# Reading an antibody interface on a NifB/NifX family protein

The target was a NifB/NifX family molybdenum-iron cluster-binding protein from Veillonella montpellierensis, possibly a single domain of it. The binder was an antibody Fv, made of heavy-chain and light-chain variable domains.

Target sequence: MKIAVTYENGQIFQHFGKSKQWKVYEVENGRSTTSCVLDVEAEGHTARVQFLMDHHIDTVVCGGIGGPALAALKAANITVYPGHTGDADAVVEQVITGAIVADENYTPHTCHHGKN

Starting antibody: VH: QVQLTESGPGLVAPSQSLSITCTVSGFSLTSDLVHWVRQPPGKGLEWLVVIWDDGGKYYNSALKSRLSISKDNSKSQVFLKMNSLQTDDTAMYYCARSVVLDYWGQGTTLTVSS VL: DIELTQSPATLSVTPGDSVSLSCRASQSVLKFLHWYQQKSHESPRLLIKYASMLMSGIPSRFSGSGSGTDFTLSINSVETEDFGMYFCQQNVGEEPTFGGGTKLEIK

Structure prediction before any mutation:
Amino acid sequence: MKIAVTYENGQIFQHFGKSKQWKVYEVENGRSTTSCVLDVEAEGHTARVQFLMDHHIDTVVCGGIGGPALAALKAANITVYPGHTGDADAVVEQVITGAIVADENYTPHTCHHGKN
Amino acid sequence: QVQLTESGPGLVAPSQSLSITCTVSGFSLTSDLVHWVRQPPGKGLEWLVVIWDDGGKYYNSALKSRLSISKDNSKSQVFLKMNSLQTDDTAMYYCARSVVLDYWGQGTTLTVSS
Amino acid sequence: DIELTQSPATLSVTPGDSVSLSCRASQSVLKFLHWYQQKSHESPRLLIKYASMLMSGIPSRFSGSGSGTDFTLSINSVETEDFGMYFCQQNVGEEPTFGGGTKLEIK
Repeated sequence: MKIAVTYENGQIFQHFGKSKQWKVYEVENGRSTTSCVLDVEAEGHTARVQFLMDHHIDTVVCGGIGGPALAALKAANITVYPGHTGDADAVVEQVITGAIVADENYTPHTCHHGKN
Repeated sequence: QVQLTESGPGLVAPSQSLSITCTVSGFSLTSDLVHWVRQPPGKGLEWLVVIWDDGGKYYNSALKSRLSISKDNSKSQVFLKMNSLQTDDTAMYYCARSVVLDYWGQGTTLTVSS
Repeated sequence: DIELTQSPATLSVTPGDSVSLSCRASQSVLKFLHWYQQKSHESPRLLIKYASMLMSGIPSRFSGSGSGTDFTLSINSVETEDFGMYFCQQNVGEEPTFGGGTKLEIK
């Protein structure tokens, strides 16, 4: 299982569409085995969703996320843990252990992508 | 089991307005989005409009001035209105769910004729 | 608008043949390209999402490939129930668009 986090300087980055890095965790037998930080230069949520598909990411942990991005991730069969803050490694550990679960009732940021 | 069902007037005169309803079951309108798509007889598919779970709306730019969309989450209904109908608005009208249009209704036929 | 051009417009085949249907985008749609089947007098049915992800319940003789501007739907060993219209659709931007369709018909 692969978990990706919107990432900056050890922390979960708060804007999905503007995040400059992913931290990717390999998870086996309920434990993170390796992790790496990957740069993302593409703008917008569609390129980010394609990046995650291309890297075979199963799960995303993020802070704020707009409705279009959240819907695109769900349609790509990617599980999303939105609305998190703080230390990336700590939150990912809570996801791995089941101490937190995906919030099906998360209210995305109202996002019309600039134009009506 | 996800279902969408369109209902509408069938026959309408030119210059009048279309009002059609999509009734959904097996999912909540607060958790997913609904599109309208039309298909003129013997022709391809044309996307019209979407209403998002949060009420956000996006329109086919060529038709935006004639389209409106709304919903009633508690009744599981999505409403399409199209004004100033012309004969080339004659088509099958479908509603469909989600960003990838994974479930479609059976469609409702609109004929615009004098 | 992003234009999707499907070719050929009509493809006449015998059951058992293997075929490929083309969809070309006027600009990159990344992998945000989806394939639908529409049989006579039926609603469209989603076959493949995100270029290559086969939907549950769709026979494995269907497959999709491509990214960017050039996409292919392949059917290995066409069966009689496969005849009908095939549409590609993109949703990379705010306004989804469909291709003009390919008719798959019995020779």

The site was mostly helical. One stretch of the target presented Thr46, Val49, Gln50 and Met53. Another presented Gly67, Pro68 and the small side chains of Ala71, Ala72, Ala75 and Ala76, followed by Asn77 in a loop.

All structures and binding effects described here were computed, and none was measured. Each mutant was made from, and compared with, the best design up to that point, called the current lead. Residues are numbered sequentially along each chain.

## Heavy-chain Val100 to Phe

Heavy-chain Val100, in CDR-H3, rested against target Ala75. Replacing it with Phe was predicted to be severely damaging. The mutant had no reliable binding pose. An alanine-rich helix offers little recess for an aromatic ring, so crowding was a plausible cause.

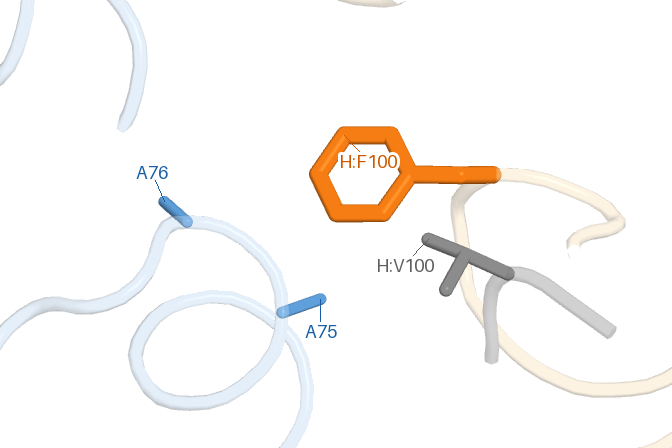
Heavy-chain Val100 to Phe near target Ala75 and Ala76, with the old side chain gray, the new one orange and target residues blue. Each close-up shows one of several predicted models, with close polar atoms joined by dashes; only those that persist from model to model count as bonds in the text.

## Light-chain Met53 to His

In CDR-L2, light-chain Met53 lay against target Ala76 and Asn77. With His there, the antibody was predicted to bind far more weakly and could not be placed with confidence. A rigid, polar ring may have been unable to follow the end of the helix as flexible methionine did.

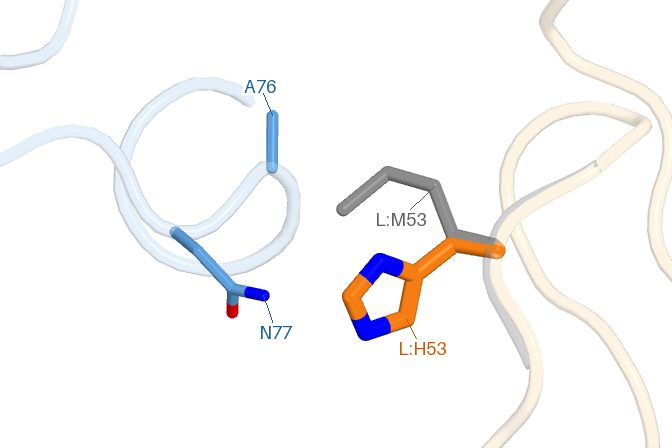
Light-chain Met53 to His, overlaid on the earlier pose beside target Ala76 and Asn77.

## Heavy-chain Tyr58 to Phe and light-chain Lys31 to Leu

Heavy-chain Tyr58, in CDR-H2, contacted target His112. Light-chain Lys31, in CDR-L1, lay against target Gln50, made a backbone hydrogen bond with it and formed a salt bridge with target Asp54. Changing them to Phe and Leu, respectively, was expected to reduce affinity sharply. No dependable pose emerged. Both substitutions removed polar groups, but their effects could not be separated.

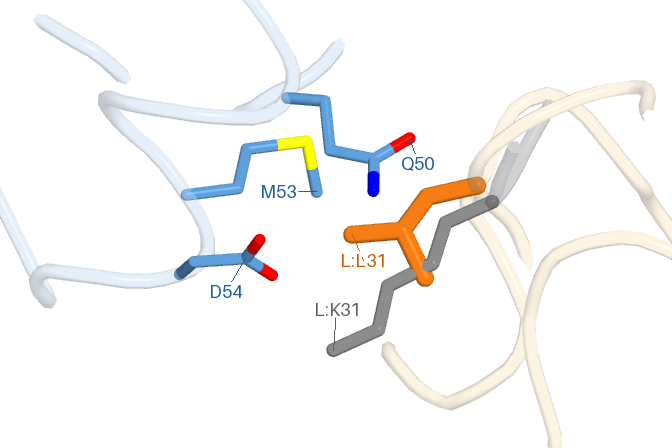
Light-chain Lys31 to Leu near target Gln50, Met53 and Asp54.

## Light-chain Tyr50 to Ile

Light-chain Tyr50, in CDR-L2, covered target Met53, Ala75 and Ala76 and hydrogen-bonded to the backbone of Ala72. Ile in its place was predicted to be highly damaging, leaving the pose uncertain. Isoleucine is hydrophobic, but it probably could not replace either the broad ring or the hydroxyl at its tip.

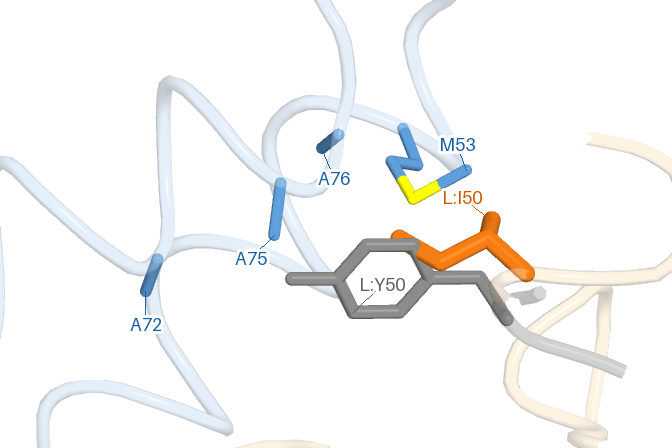
Light-chain Tyr50 to Ile among target Met53, Ala72, Ala75 and Ala76.

## Heavy-chain Asp54 to Ala

Heavy-chain Asp54, in CDR-H2, only grazed target Thr110. Its substitution with Ala was predicted to be advantageous, and this mutant became the current lead. The alanine made no consistent target contact, so the contacts did not explain the gain. Removing a charge that lacked a good partner may have helped.

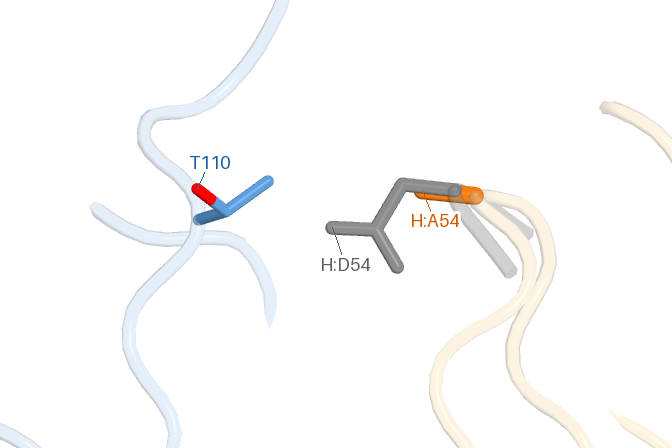
Heavy-chain Asp54 to Ala near target Thr110.

## Heavy-chain Ser31 to Arg and light-chain Glu94 to Asp

Both residues sat at the rim: heavy-chain Ser31, in CDR-H1, brushed target Lys74, and light-chain Glu94, in CDR-L3, brushed target His113. The mutant carrying Arg and Asp at these respective positions was predicted to bind much more weakly. Its placement was unreliable. Arginine near a lysine could be repulsive, but either substitution might have been responsible.

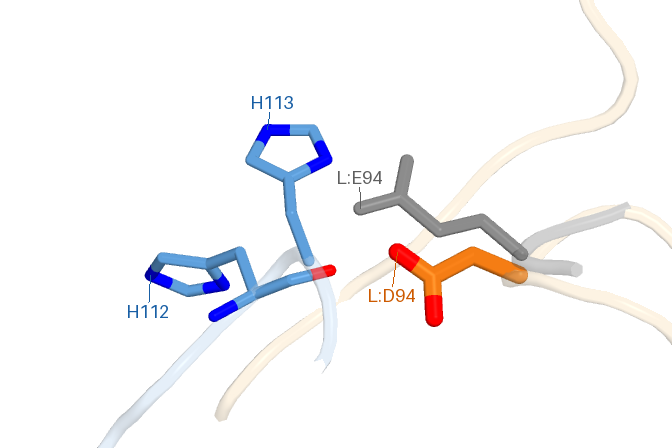
Light-chain Glu94 to Asp, overlaid on the earlier pose beside target His112 and His113.

## Heavy-chain Val100 to Ala

Here heavy-chain Val100, the neighbor of target Ala75, was trimmed to Ala. A large loss of affinity was expected, and no convincing complex formed in the model. Alanine may have been too short to reach the helix. Together with the Phe mutant, this suggested a narrow range of acceptable sizes.

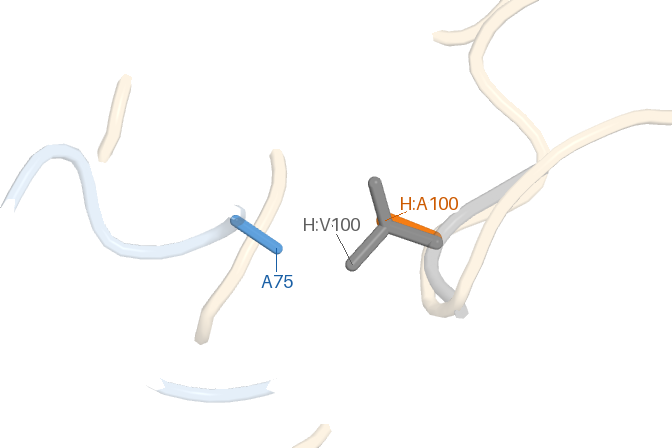
Heavy-chain Val100 to Ala, overlaid on the earlier pose beside target Ala75.

## Light-chain Lys31 to Asn

Light-chain Lys31, which engaged target Gln50 and Asp54, was changed to Asn. This substitution was predicted to be very damaging, and the pose could not be established. Asparagine could not form the salt bridge, but its amide might also have fitted poorly beside Gln50. This mutant could not distinguish those explanations.

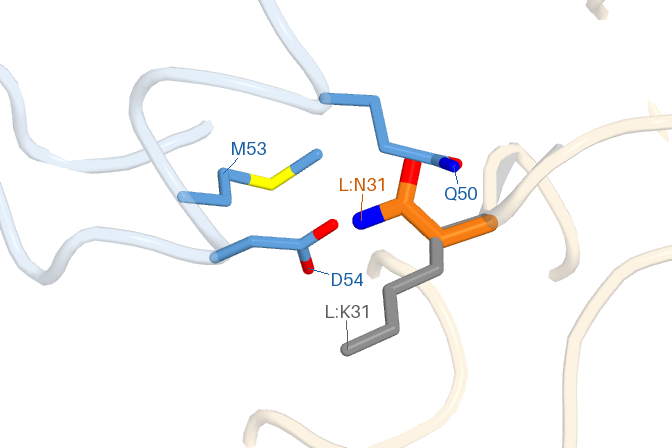
Light-chain Lys31 to Asn, overlaid on the earlier pose beside target Gln50, Met53 and Asp54.

## Heavy-chain Val100 to Trp

Trp, the largest side chain, replaced heavy-chain Val100 opposite target Ala75. Predicted binding was far weaker, with no trustworthy pose. As with Phe, the ring probably needed more room than the helix face allowed.

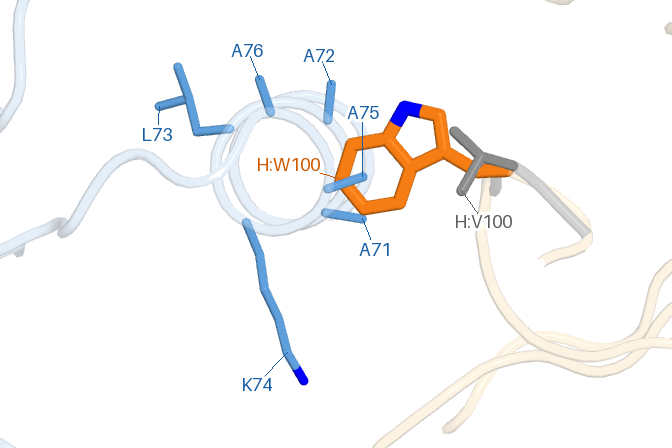
Heavy-chain Val100 to Trp, overlaid on the earlier pose beside target residues Ala71 through Ala76.

## Light-chain Tyr50 to His and Val92 to Ile

Light-chain Tyr50, which spanned target Met53 and the alanine patch, became His. Light-chain Val92, touching target Thr46 from CDR-L3, became Ile. The pair was expected to reduce affinity greatly and gave no settled binding arrangement. Histidine's shorter ring may have missed the backbone of target Ala72, although the added bulk at light-chain position 92 could also have mattered.

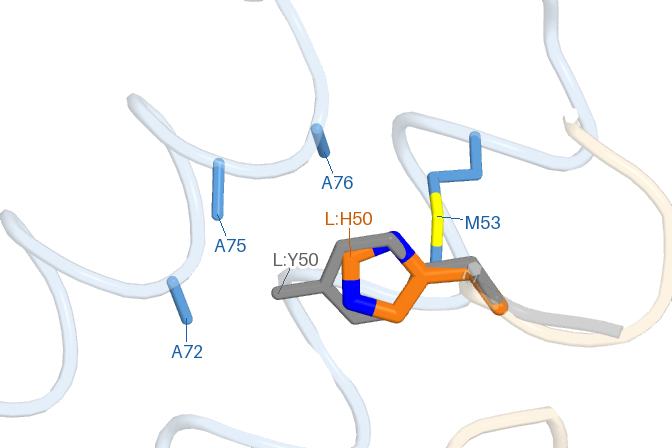
Light-chain Tyr50 to His, overlaid on the earlier pose among target Met53, Ala72, Ala75 and Ala76.

## Heavy-chain Val99 to Ile and light-chain Lys31 to Ser

Heavy-chain Val99, which met target Ala71 from CDR-H3, became Ile. Light-chain Lys31, the partner of target Gln50 and Asp54, became Ser. This mutant was predicted to bind more tightly and took over as the current lead, carrying both substitutions forward.

The isoleucine still contacted Ala71. The serine gave up the salt bridge, kept the backbone hydrogen bond to Gln50 and added a side-chain hydrogen bond to that residue. The salt bridge was therefore dispensable in this setting, though the comparison could not assign credit to either substitution.

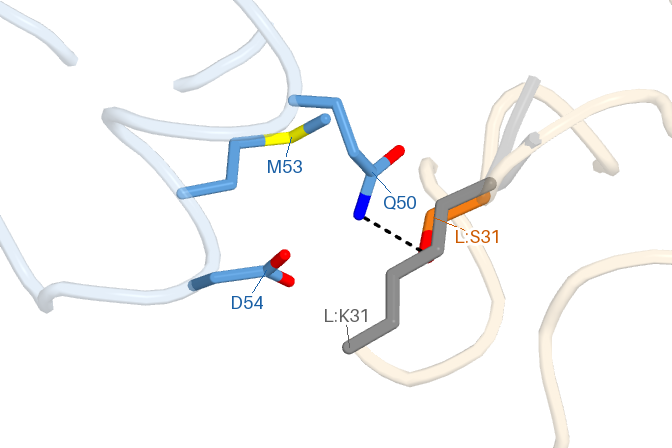
Light-chain Lys31 to Ser near target Gln50, Met53 and Asp54.

## Light-chain Phe32 to Gly

The ring of light-chain Phe32, in CDR-L1, sat against target Thr46 and Val49. Substituting Gly was predicted to be severely damaging. The antibody no longer had a well-defined position, probably because removing the side chain left a hydrophobic gap and loosened the loop.

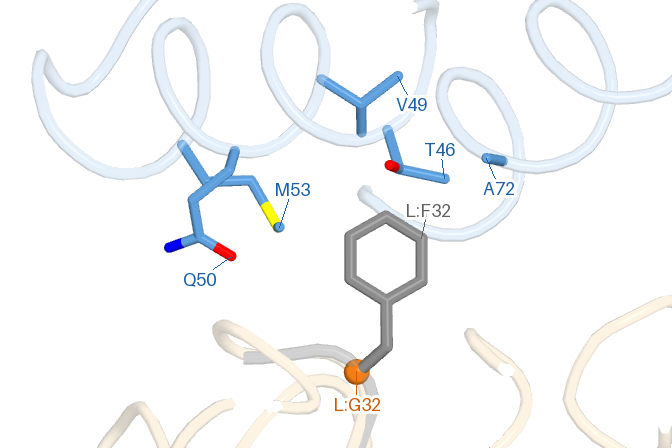
Light-chain Phe32 to Gly, overlaid on the earlier pose near target Thr46, Val49, Gln50, Met53 and Ala72.

## Light-chain Ser31 to Lys

Light-chain Ser31, hydrogen-bonded to target Gln50, was returned to Lys while heavy-chain Ile99 stayed. The reversion was expected to reduce affinity. Lysine regained its salt bridge to target Asp54 but lost serine's side-chain hydrogen bond.

This comparison isolated serine as the preferred residue. An exposed salt bridge often yields little, because water already satisfies both charges and a long side chain must be held still. Since Asn had fared poorly, the preference probably reflected serine's small size and hydroxyl placement more than polarity alone.

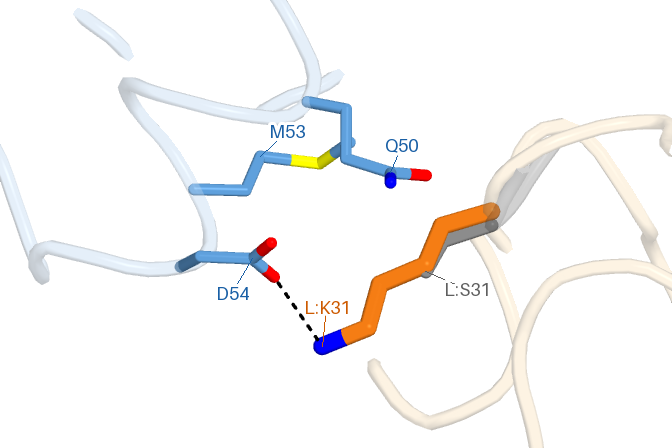
Light-chain Ser31 to Lys near target Gln50, Met53 and Asp54.

## Light-chain Leu30 to Met and Lys49 to His

Light-chain Leu30, in CDR-L1, touched target Thr46 and Gln50. Light-chain Lys49, a framework residue, lay against target Ala75 and hydrogen-bonded to its backbone and to Asn77. With Met and His in their respective places, the antibody was predicted to bind more weakly.

Methionine retained leucine's partners. Histidine kept only the bond to the Ala75 backbone, and light-chain Val92 lost contact with target Thr46. Histidine's shorter reach may have contributed, but neither substitution was tested alone.

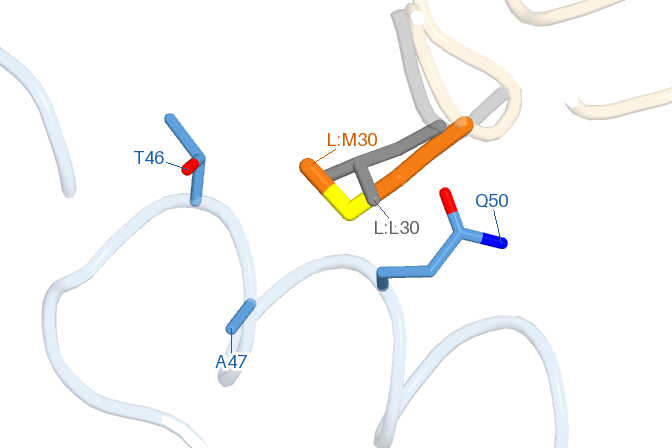
Light-chain Leu30 to Met near target Thr46, Ala47 and Gln50.

## Light-chain Tyr50 to Thr

Thr replaced light-chain Tyr50, whose ring covered target Met53, Ala75 and Ala76. The substitution was predicted to be strongly damaging and left no credible pose. Threonine has a hydroxyl, but probably held it too far from the backbone of target Ala72 while covering much less surface.

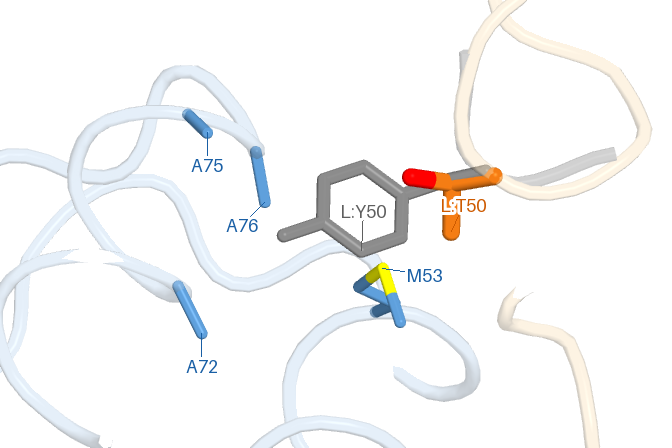
Light-chain Tyr50 to Thr, overlaid on the earlier pose among target Met53, Ala72, Ala75 and Ala76.

## Heavy-chain Ile99 to Pro

Heavy-chain Ile99, in contact with target Ala71, was changed to Pro. Affinity was expected to fall steeply. Proline still touched Ala71, but light-chain Met53 lost its contact with target Ala76. Proline restricts the backbone and lacks an amide hydrogen, so it may have distorted CDR-H3 and shifted the wider interface.

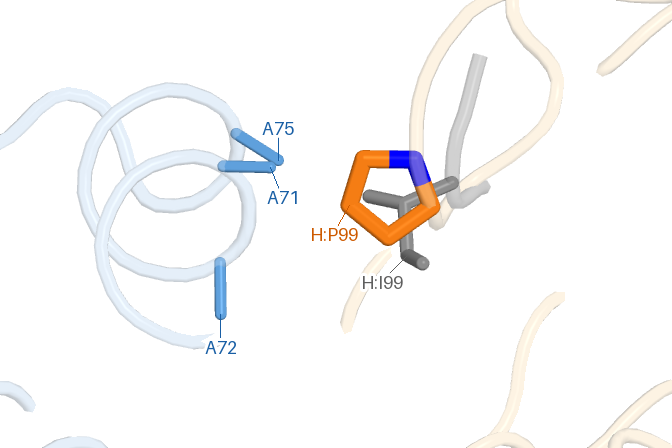
Heavy-chain Ile99 to Pro near target Ala71, Ala72 and Ala75.

## Heavy-chain Gly55 to Asp

Heavy-chain Gly55, in CDR-H2, had no persistent target contact. Changing it to Asp was expected to enhance affinity, and the mutant became the current lead.

The aspartate made no lasting contact either, but the interface rearranged. Heavy-chain Leu33 and Ile99 gained contact with target Pro68, and light-chain Val92 made a backbone hydrogen bond with target Thr46. Meanwhile, heavy-chain Trp52 left target Gly67 and Ala71, and light-chain Leu30 left Thr46. The benefit was presumably indirect, perhaps through a change in loop shape.

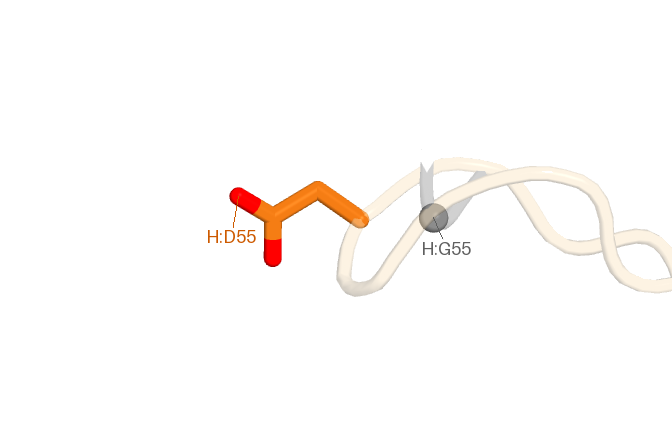
Heavy-chain Gly55 to Asp, with the earlier binder overlaid on the new pose and no target residue near enough to draw.

## Heavy-chain Asp53 to Tyr and light-chain Phe32 to Thr

Heavy-chain Asp53, in CDR-H2, leaned against target His109, while light-chain Phe32 covered target Thr46 and Val49. Replacing them with Tyr and Thr, respectively, was predicted to be highly damaging. The pose was again unresolved. Losing the phenylalanine ring was a plausible cause, given the Gly mutant, but the new tyrosine could have contributed.

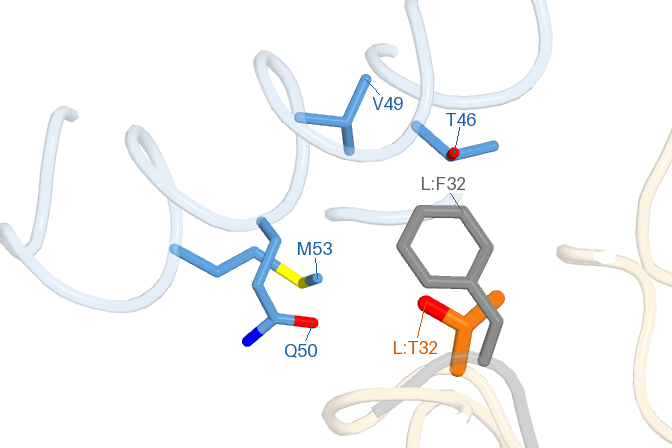
Light-chain Phe32 to Thr, overlaid on the earlier pose near target Thr46, Val49, Gln50 and Met53.

## The final design

The best design combined heavy-chain Asp54 to Ala, Gly55 to Asp and Val99 to Ile with light-chain Lys31 to Ser. It was predicted to bind far more tightly than the starting antibody, and its interface was modelled with confidence.

Final antibody: VH: QVQLTESGPGLVAPSQSLSITCTVSGFSLTSDLVHWVRQPPGKGLEWLVVIWDADGKYYNSALKSRLSISKDNSKSQVFLKMNSLQTDDTAMYYCARSIVLDYWGQGTTLTVSS VL: DIELTQSPATLSVTPGDSVSLSCRASQSVLSFLHWYQQKSHESPRLLIKYASMLMSGIPSRFSGSGSGTDFTLSINSVETEDFGMYFCQQNVGEEPTFGGGTKLEIK

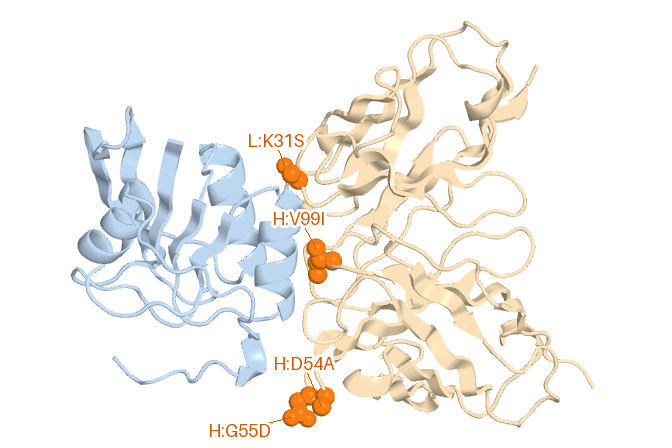
The whole final complex, with the target pale blue, the binder pale orange and side chains that differ from the start as orange spheres.

## What this target wants from a binder

The predictions favored closely fitted hydrophobic side chains over the target's helices. In the light chain, that meant Tyr50 across target Met53, Ala75 and Ala76, with its hydrogen bond to the Ala72 backbone, Phe32 over Thr46 and Val49, and flexible Met53 against Ala76. In the heavy chain, it meant compact Val100 against target Ala75 and a branched aliphatic residue at position 99 against Ala71. Heavy-chain Leu33, Trp52 and Ile99 gathered around target Pro68, although the first two were never varied.

Among polar contacts, the predictions favored a small hydroxyl side chain at light-chain position 31, bonding to target Gln50, over a salt bridge to Asp54. Light-chain Lys49 and Val92 also supplied hydrogen bonds, though neither was changed alone. At the edge of the interface, heavy-chain Ala54 and Asp55 were preferred, apparently for indirect reasons.

The predictions argued against shrinking light-chain Tyr50 or Phe32, placing Asn at light-chain position 31 or His at 53, introducing Pro at heavy-chain position 99, and replacing heavy-chain Val100 with either Ala or an aromatic residue.